A proline at the end of a surface loop marks this site on a DUF4354 domain-containing protein from Pseudomonas. Beside it lie strands bearing isoleucine, valine and leucine, with lysines in the surrounding loops. The binder was a 117-residue nanobody, numbered here sequentially along its chain, as is the target. Every structure and outcome below was computed, and none was measured at the bench.

Target sequence: MNFSSIIASITLSCITFTAHAKSLDHVIVVSTQKSAGTMSVGEKSAYTQSFEISLGNLKGRELDLAGYCLKAYGAEGKEYKLNTVDEVLTVGKLKVGAPVQGMAVFSSVDPGVHKPLMIKLSGVCK

Starting nanobody: EVQLVESGGGLVQTGGSLRLSCTASGSISSFLLIGWYRQVPGTQYELVAGIFAGIVIVYEDSVKGRFTISRDNAKNTLYLQMNSLKPEDTGMYYCAGARPGETDPSWGQGTQVTVSS

This is the structural model for those sequences.
Amino acid sequence: MNFSSIIASITLSCITFTAHAKSLDHVIVVSTQKSAGTMSVGEKSAYTQSFEISLGNLKGRELDLAGYCLKAYGAEGKEYKLNTVDEVLTVGKLKVGAPVQGMAVFSSVDPGVHKPLMIKLSGVCK
Amino acid sequence: EVQLVESGGGLVQTGGSLRLSCTASGSISSFLLIGWYRQVPGTQYELVAGIFAGIVIVYEDSVKGRFTISRDNAKNTLYLQMNSLKPEDTGMYYCAGARPGETDPSWGQGTQVTVSS
């Protein structure tokens, strides 16, 4: 029953945010802290932290990972930079009951990158 | 390659309890995700309860507080204790799991749970 075309047109931009958020309610991200390090960029130094990332789709339709990206956050919403990420976490279908696991490396001048408050999958990449 | 065999389903009255068992032919601790799924006719499979990444336990909202997932690694067995059962819990319950790198889960054949009013 698709008589709600008026509602769909009214909430088009809201549906895209809401649909992304709702479709991610059934996707779980688990991270395990692995190696810490440092890197130099010109005259500056940054901390690096690798994580083993597991992604699981708990119900519903499979998720196309190519539309999403991992993000890590610290205090006050500070976002840490994603340096590298295994391909298994970035492409392909995340099927219900068939999780994927790979490595991701984040960096920041802020040592909070070693213990982020949150690592999540986001549909807003850039 | 890992086989999963469910048991413990049956007919119970509203408010009753059942304990489901899922025995694996291999190490149950090697699964990245293992859990119980149910299918209501005409719908997709939904995770009822699962153990993810060895330590994270997840429950579907409608069963929180009533169902408890557990495992016995020595017996390669996953359990679902189902208390305070309701008619809407009626369905075929499947054990399913996947190891890292597996593109599809291994599914059991299912065990029927029927809750009468």
């Amino acid at each position: 029953m698709n008589f709600s075309s008026i509602i769909a047109s009214i909430t088009l931009s809201c549906i895209t945010f809401t649909a992304h958020a709702k479709s991610l309610d059934h996707v779980i991200v688990v991270s395990t802290q692995k190696s810490a390090g440092t890197m130099s960029v010109g005259e500056k130094s940054a901390y690096t932290q690798s994580f083993e990332i597991s992604l699981g789709n708990l119900k519903g339709r499979e998720l196309d990972l190519a539309g999403y990206c991992l993000k890590a956050y610290g205090a006050e919403g500070k976002e840490y930079k994603l340096n590298t990420v295994d391909e298994v976490l970035t492409v392909g279908k995340l099927k219900v009951g068939a999780p994927v696991q790979g490595m991701a490396v984040f960096s920041s001048v802020d040592p909070g990158v070693h213990k982020p408050l949150m690592i999540k999958l986001s549909g807003v990449c850039k | 390659e890992v086989q999963l065999v469910e048991s413990g389903g049956g007919l119970v009255q509203t408010g009753g309890s059942l304990r489901l068992s899922c025995t694996a032919s291999g190490s149950i601790s090697s699964f990245l995700l293992i859990g119980w799924y149910r299918q209501v006719p005409g719908t997709q499979y939904e995770l009822v309860a699962g153990i993810f990444a060895g330590i994270v336990i997840v429950y579907e909202d409608s069963v929180k507080g009533r169902f408890t997932i557990s495992r016995d690694n020595a017996k390669n067995t996953l359990y679902l204790q189902m208390n305070s059962l309701k008619p809407e819990d009626t369905g075929m319950y499947y054990c399913a799991g996947a190891r890292p790198g597996e593109t599809d889960p291994s599914w059991g054949q299912g065990t029927q749970v029927t809750v009468s009013s």

In the starting model, binder L32 and L33 of CDR1 and F52 of CDR2 gathered around that proline, target P99. In CDR3, binder D104 formed a salt bridge with target K95, while framework L47 made a backbone hydrogen bond with target L58. All substitutions were in the nanobody, each set made on the current lead, which at first was the starting design.

The first candidate was A53F+E102D+T103S. In CDR2, A53 had rested on target V30; in CDR3, E102 had grazed target A98 and P99, and T103 target K95 and A98. Its predicted affinity came out far behind that of the starting design. No reliable pose emerged. A phenyl ring may be too large for the space beside V30, though the CDR3 changes could also have contributed.

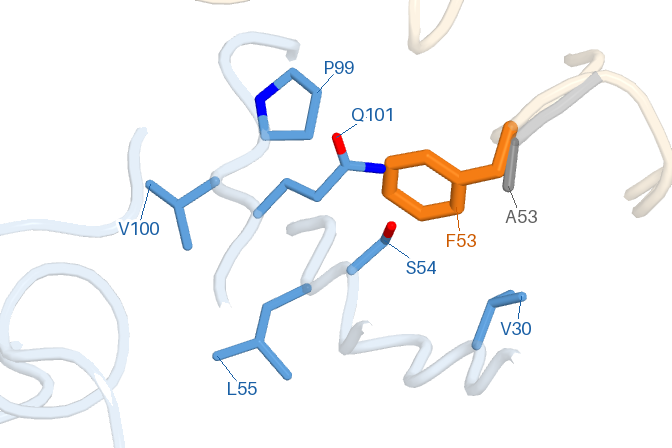
A53F laid onto the earlier pose near target V30, S54 and P99, with the old side chain gray, the new one orange and target residues blue. Each close-up shows one of several predicted models, with close polar atoms joined by dashes; the text counts only contacts that most of the models share.

Next came V58I+E102D+T103E, which changed the same marginal CDR3 positions along with V58, a CDR2 residue lying against target L58. Engineered into the starting design, these substitutions tightened predicted binding, and the candidate became the current lead. I58 now reached target I28 as well as L58, while D102 and E103 stayed peripheral. Isoleucine's extra carbon plausibly filled out a hydrophobic contact, although an acid near target K95 may have helped too.

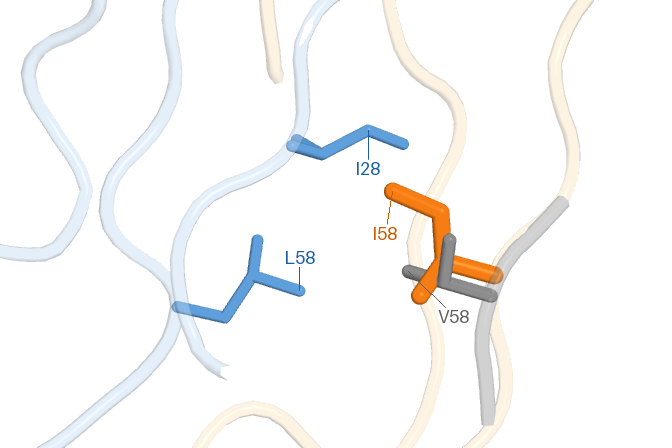
V58I beside target I28 and L58.

L32G+L33Y+F52G altered the residues around target P99. L32 had also touched target Q101, L33 target G97, and F52 a broad patch of target I28, V30, S54, L55 and G56. Against the current lead, this candidate was predicted to bind far more weakly. It had no dependable placement, probably because the glycines removed so much nonpolar surface. The tyrosine could not be judged separately.

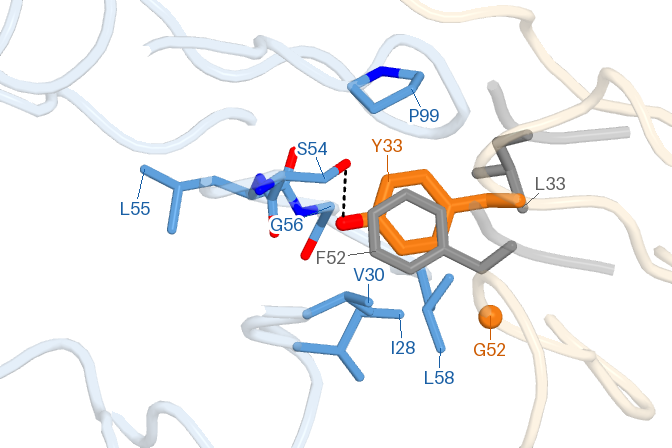
L33Y and F52G with target I28, V30, S54 and P99.

L33H+I58V replaced the leucine on target G97 and P99 and the isoleucine spanning target I28 and L58. The computed binding was essentially unaltered, and the current lead stayed. H33 kept the leucine's contacts, whereas V58 held only I28. Binder F52 traded target S54, L55 and G56 for L58, binder Y45 gained a backbone hydrogen bond with target G60, and binder A98 met the target's own A98. Gains and losses may have cancelled.

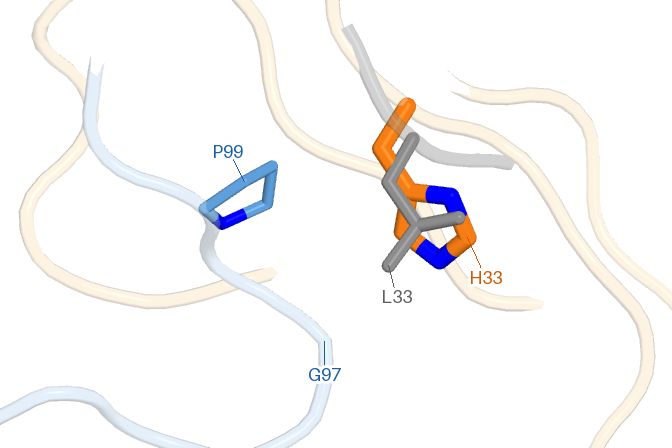
L33H beside target G97 and P99.

A53V+I55V lay wholly in CDR2, where A53 now only brushed target V30 and S54, and I55 had no persistent partner. Its predicted affinity came out ahead, making it the current lead, with both valines carried forward. V53 sat squarely on target V30, while V55 remained out of contact. A modest gain in hydrophobic bulk at 53 is the likelier explanation, though the two were not separated.

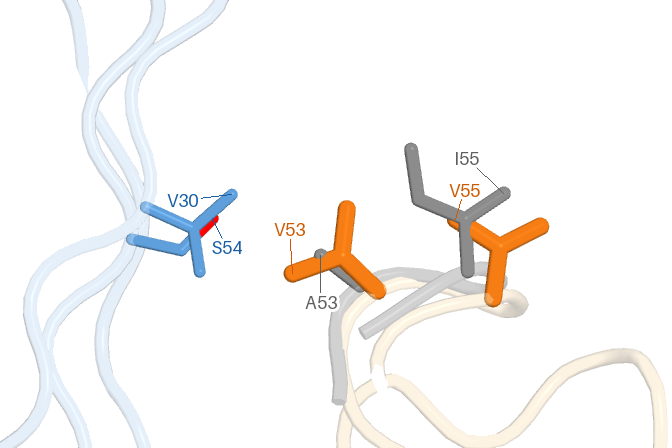
A53V and I55V, with target V30 and S54.

I58Y+A98S changed the isoleucine on target I28 and L58, together with binder A98 in CDR3, which had skimmed target G97, A98 and P99. The pair greatly loosened predicted binding. S98 hydrogen-bonded to the backbone of target G97 and lay against P99, but Y58 kept only target L58 and the pose shifted. In the framework, Y37 lost target V96, E46 lost target K59, and L47 lost its backbone bond to target L58. Accommodating the tyrosine or the new hydrogen bond may have pulled the framework away.

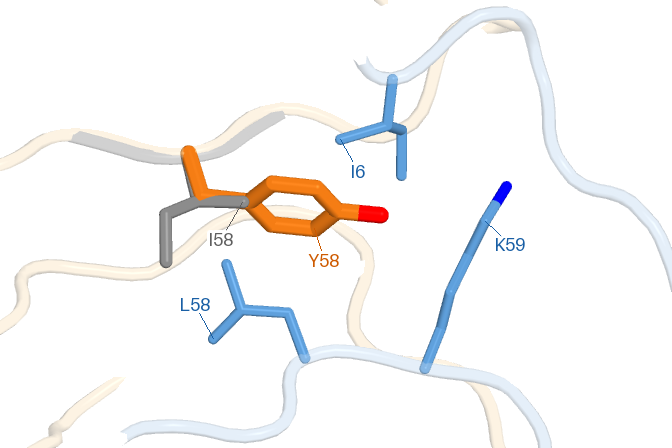
I58Y near target L58 and K59, with the old binder laid onto the new pose.

In L32V+P105I, the outgoing leucine had contacted target P99 and Q101, and the CDR3 proline target G97 and A98. This candidate was modelled as binding far more weakly than the current lead. Both new residues kept those partners, yet binder Y37 lost target V96 and the salt bridge from binder D104 to target K95 disappeared. The proline may have been holding CDR3 in a shape that positioned the neighboring aspartate.

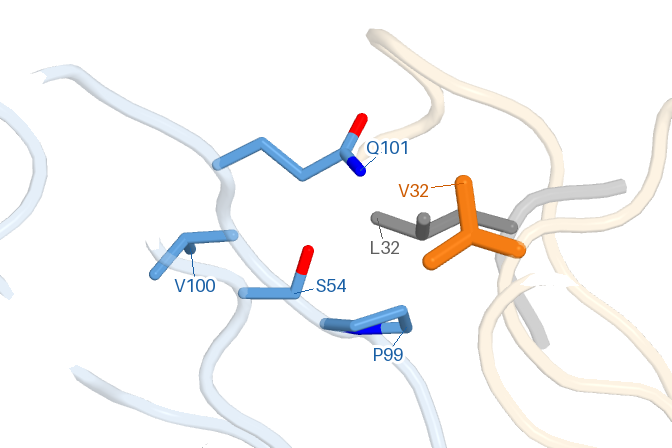
L32V beside target P99 and Q101.

V53L+P105L put leucines in place of the valine on target V30 and the proline on target G97 and A98. The calculation gave much weaker binding. The nanobody adopted a different pose, with L53 only glancing off target S54 and P99, and L105 lying on target K59 and V96. Leucine may have been too long at 53, or losing the proline may have reshaped CDR3.

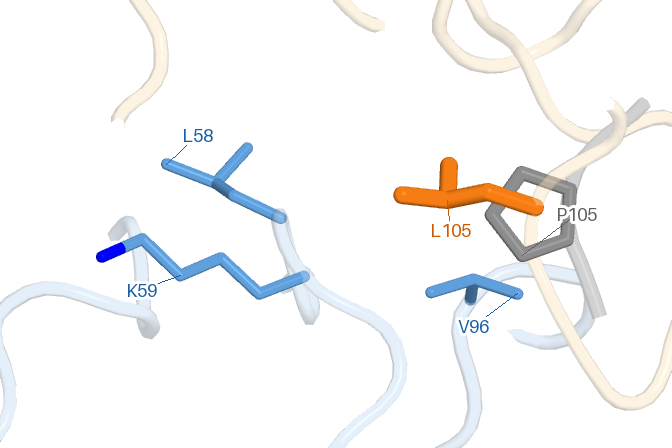
P105L near target K59 and V96, with the old binder laid onto the new pose.

F52L+D102S+E103M exchanged the ring covering target I28, V30, S54, L55 and P99, plus the acids at the fringe of target A98 and, for E103, K95. Predicted affinity fell far behind the current lead's. The complex could not be placed with confidence. Leucine is hydrophobic but probably could not replace so broad a ring, and losing negative charge near K95 may have added to the cost.

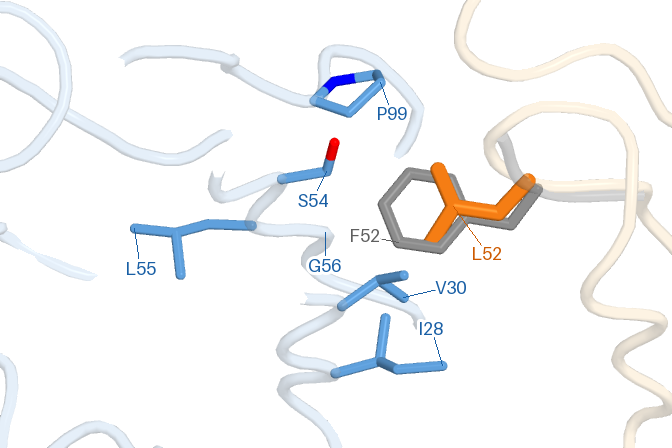
F52L among target I28, V30, S54, L55 and P99.

L32F+P105F introduced aromatics where L32 had met target P99 and Q101, and P105 target G97 and A98. Built into the current lead, they sharply weakened predicted binding. No convincing pose was found. The rings may have crowded the target loop, and CDR3 again lacked the proline's backbone constraint.

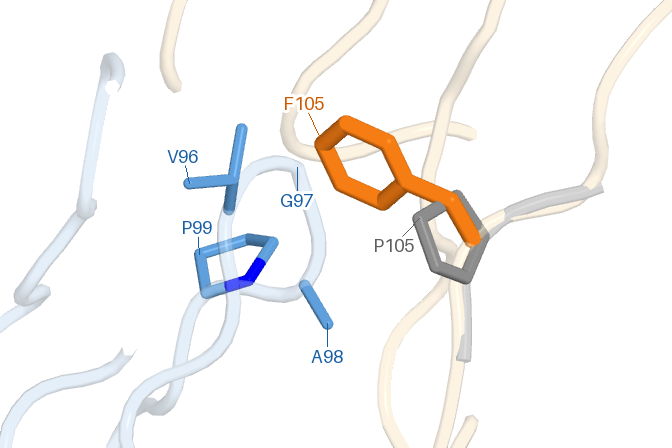
P105F laid onto the earlier pose beside target V96, G97, A98 and P99.

I58M+P100Y replaced the isoleucine on target I28 and L58 and a CDR3 proline that just reached target Q101. This candidate was expected to bind more weakly than the current lead. M58 retained both partners and Y100 made fuller contact with Q101, so the contacts did not explain the decline. Greater flexibility, in the methionine or in the loop, is one possibility.

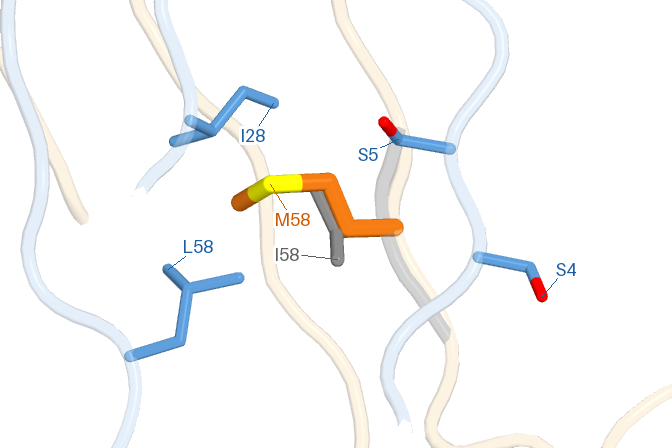
I58M near target I28 and L58, with the old binder laid onto the new pose.

V53A+I58V+D104E trimmed the CDR2 residues facing target V30, I28 and L58, and lengthened the acid paired with target K95. Computed binding was much weaker. A53 still touched V30 and E104 kept the salt bridge, but V58 lost I28. Binder P105 also lost target A98, while binder L32 gained target S54. Since valine at 58 had been tolerated alongside H33, the drop more likely reflected thinner packing at both CDR2 positions together, or the longer acid nudging CDR3.

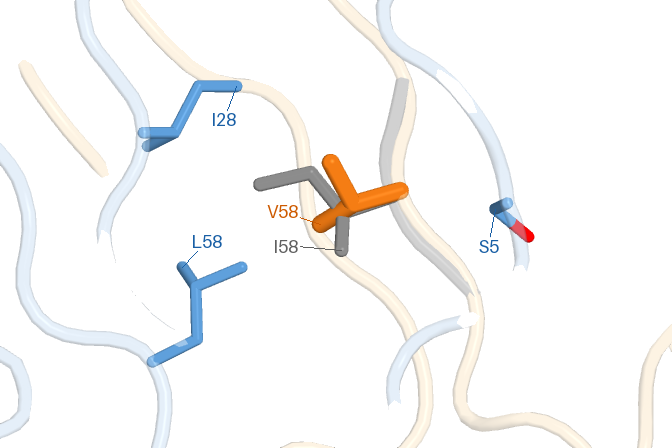
I58V near target I28 and L58, with the old binder laid onto the new pose.

L32Q+L33D made polar the CDR1 leucines that had flanked target P99 and reached target Q101 and G97, respectively. Its predicted affinity trailed the current lead's by a wide margin, and no trustworthy pose remained. Burying an amide and a carboxylate against a proline would probably cost hydration with little in return.

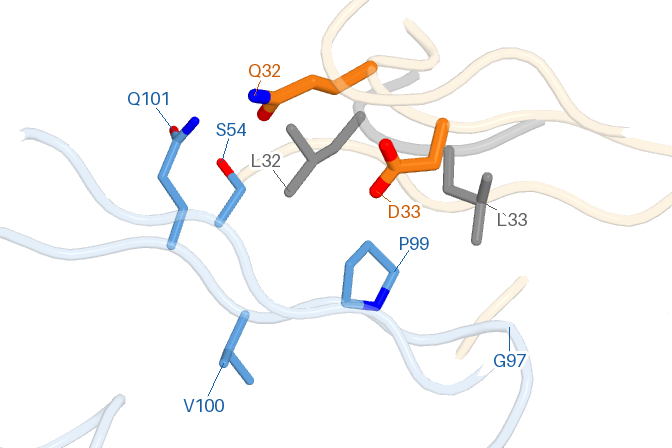
L32Q and L33D laid onto the earlier pose near target G97, P99 and Q101.

F52S+D104P replaced both the ring between target P99 and the strands and the aspartate bridging to target K95. These substitutions greatly loosened modelled binding, leaving the placement uncertain. Serine offers little surface to bury and proline cannot pair with a lysine, so either might have been responsible.

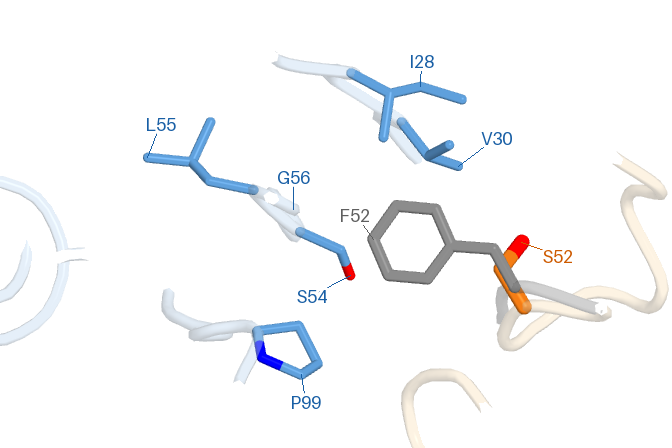
F52S laid onto the earlier pose among target I28, V30, L55 and P99.

F52L+P100G combined a change to that same ring with one to the proline grazing target Q101. Compared with the current lead, the candidate was predicted to bind far more weakly. L52 retained only target V30, and G100 brushed target P99. Binder V53 lost V30, and the salt bridge to target K95 broke. The shrunken footprint suggested that leucine could not span the patch, while glycine may have slackened CDR3.

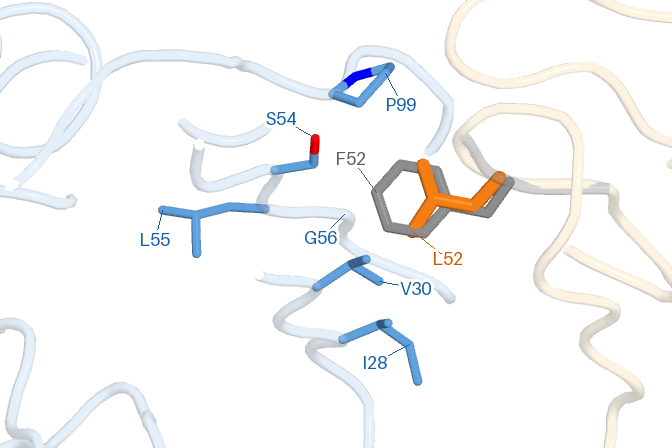
F52L with target I28, V30, S54, L55 and P99.

L33R+V53E+D104R placed charges where L33 had touched target G97 and P99 and V53 target V30, and reversed the charge facing target K95. The computed result was much weaker binding, without a credible pose. Charged groups on nonpolar surfaces and an arginine confronting a lysine were all plausible liabilities.

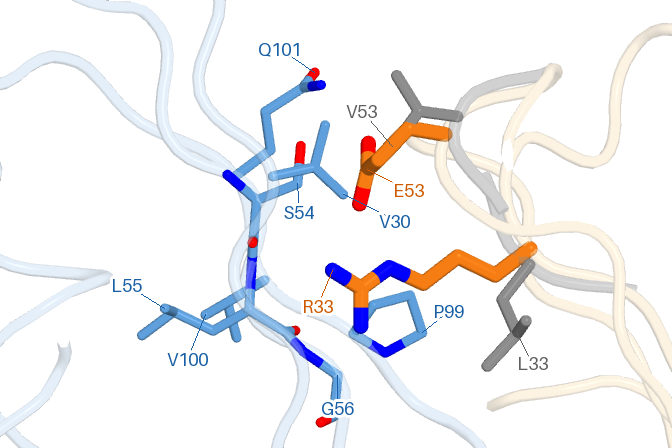
L33R and V53E laid onto the earlier pose near target V30, S54 and P99.

F52S+E103W+P105I changed the ring on target P99 and the strands, the glutamate skirting target K95 and A98, and the proline on target G97 and A98. Predicted affinity came out far behind the current lead's, and the nanobody found no well-defined position. Extra hydrophobic bulk in CDR3 apparently could not make up for losing the ring and the proline.

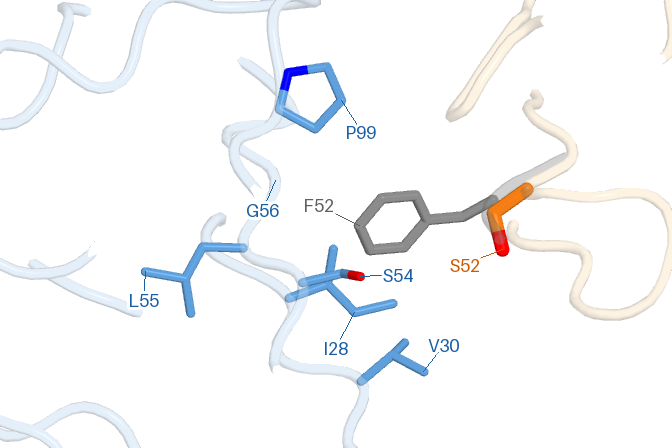
F52S laid onto the earlier pose beside target V30, S54, L55 and P99.

L33V+D104G shortened the leucine on target G97 and P99 and removed the side chain paired with target K95. Introduced into the current lead, the pair severely weakened predicted binding. No reliable pose was obtained. Glycine cannot form the salt bridge, and valine may have fallen short of the target loop.

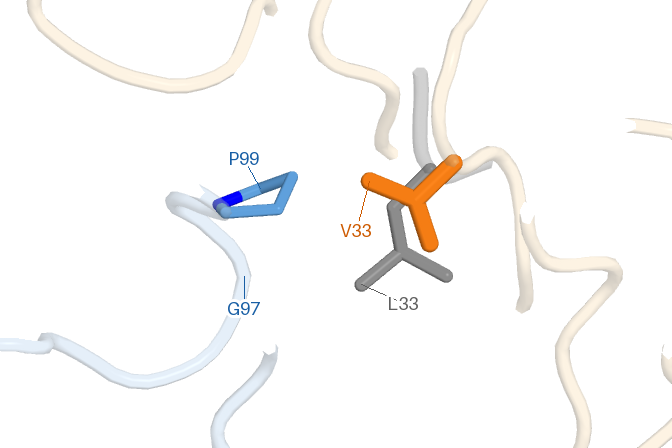
L33V beside target G97 and P99.

The best design overall therefore carried A53V+I55V+V58I+E102D+T103E. It had a confidently modelled interface and was predicted to bind far better than the starting nanobody.

Final nanobody: EVQLVESGGGLVQTGGSLRLSCTASGSISSFLLIGWYRQVPGTQYELVAGIFVGVVIIYEDSVKGRFTISRDNAKNTLYLQMNSLKPEDTGMYYCAGARPGDEDPSWGQGTQVTVSS

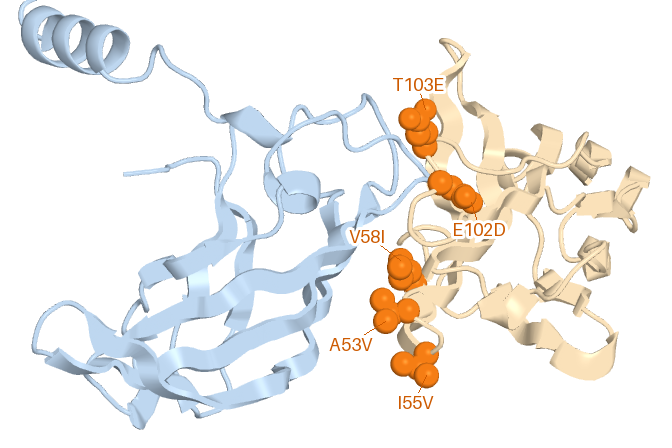
The final complex, with the target pale blue, the binder pale orange and side chains that differ from the start as orange spheres.

Because substitutions always came in groups, the preference at any one position remains an inference. The predictions favor a broad aromatic at binder 52, covering target I28, V30, S54, L55 and P99, supported by compact branched side chains: valine at 53 on target V30, and isoleucine at 58 across target I28 and L58. They favor leucines at binder 32 and 33 around target P99, although histidine at 33 was tolerated in one combination. In CDR3 they favor aspartate at 104 for target K95 and proline at 105 against target G97 and A98, with acids acceptable at the peripheral 102 and 103. The favored pose also keeps the framework engaged, with binder Y37 on target V96 and binder L47 hydrogen-bonded to the backbone of target L58. The changes to avoid, on these predictions, are shrinking F52, going larger than valine at 53 or isoleucine at 58, putting charge on the nonpolar patch, and replacing D104 or the CDR3 prolines at 100 and 105.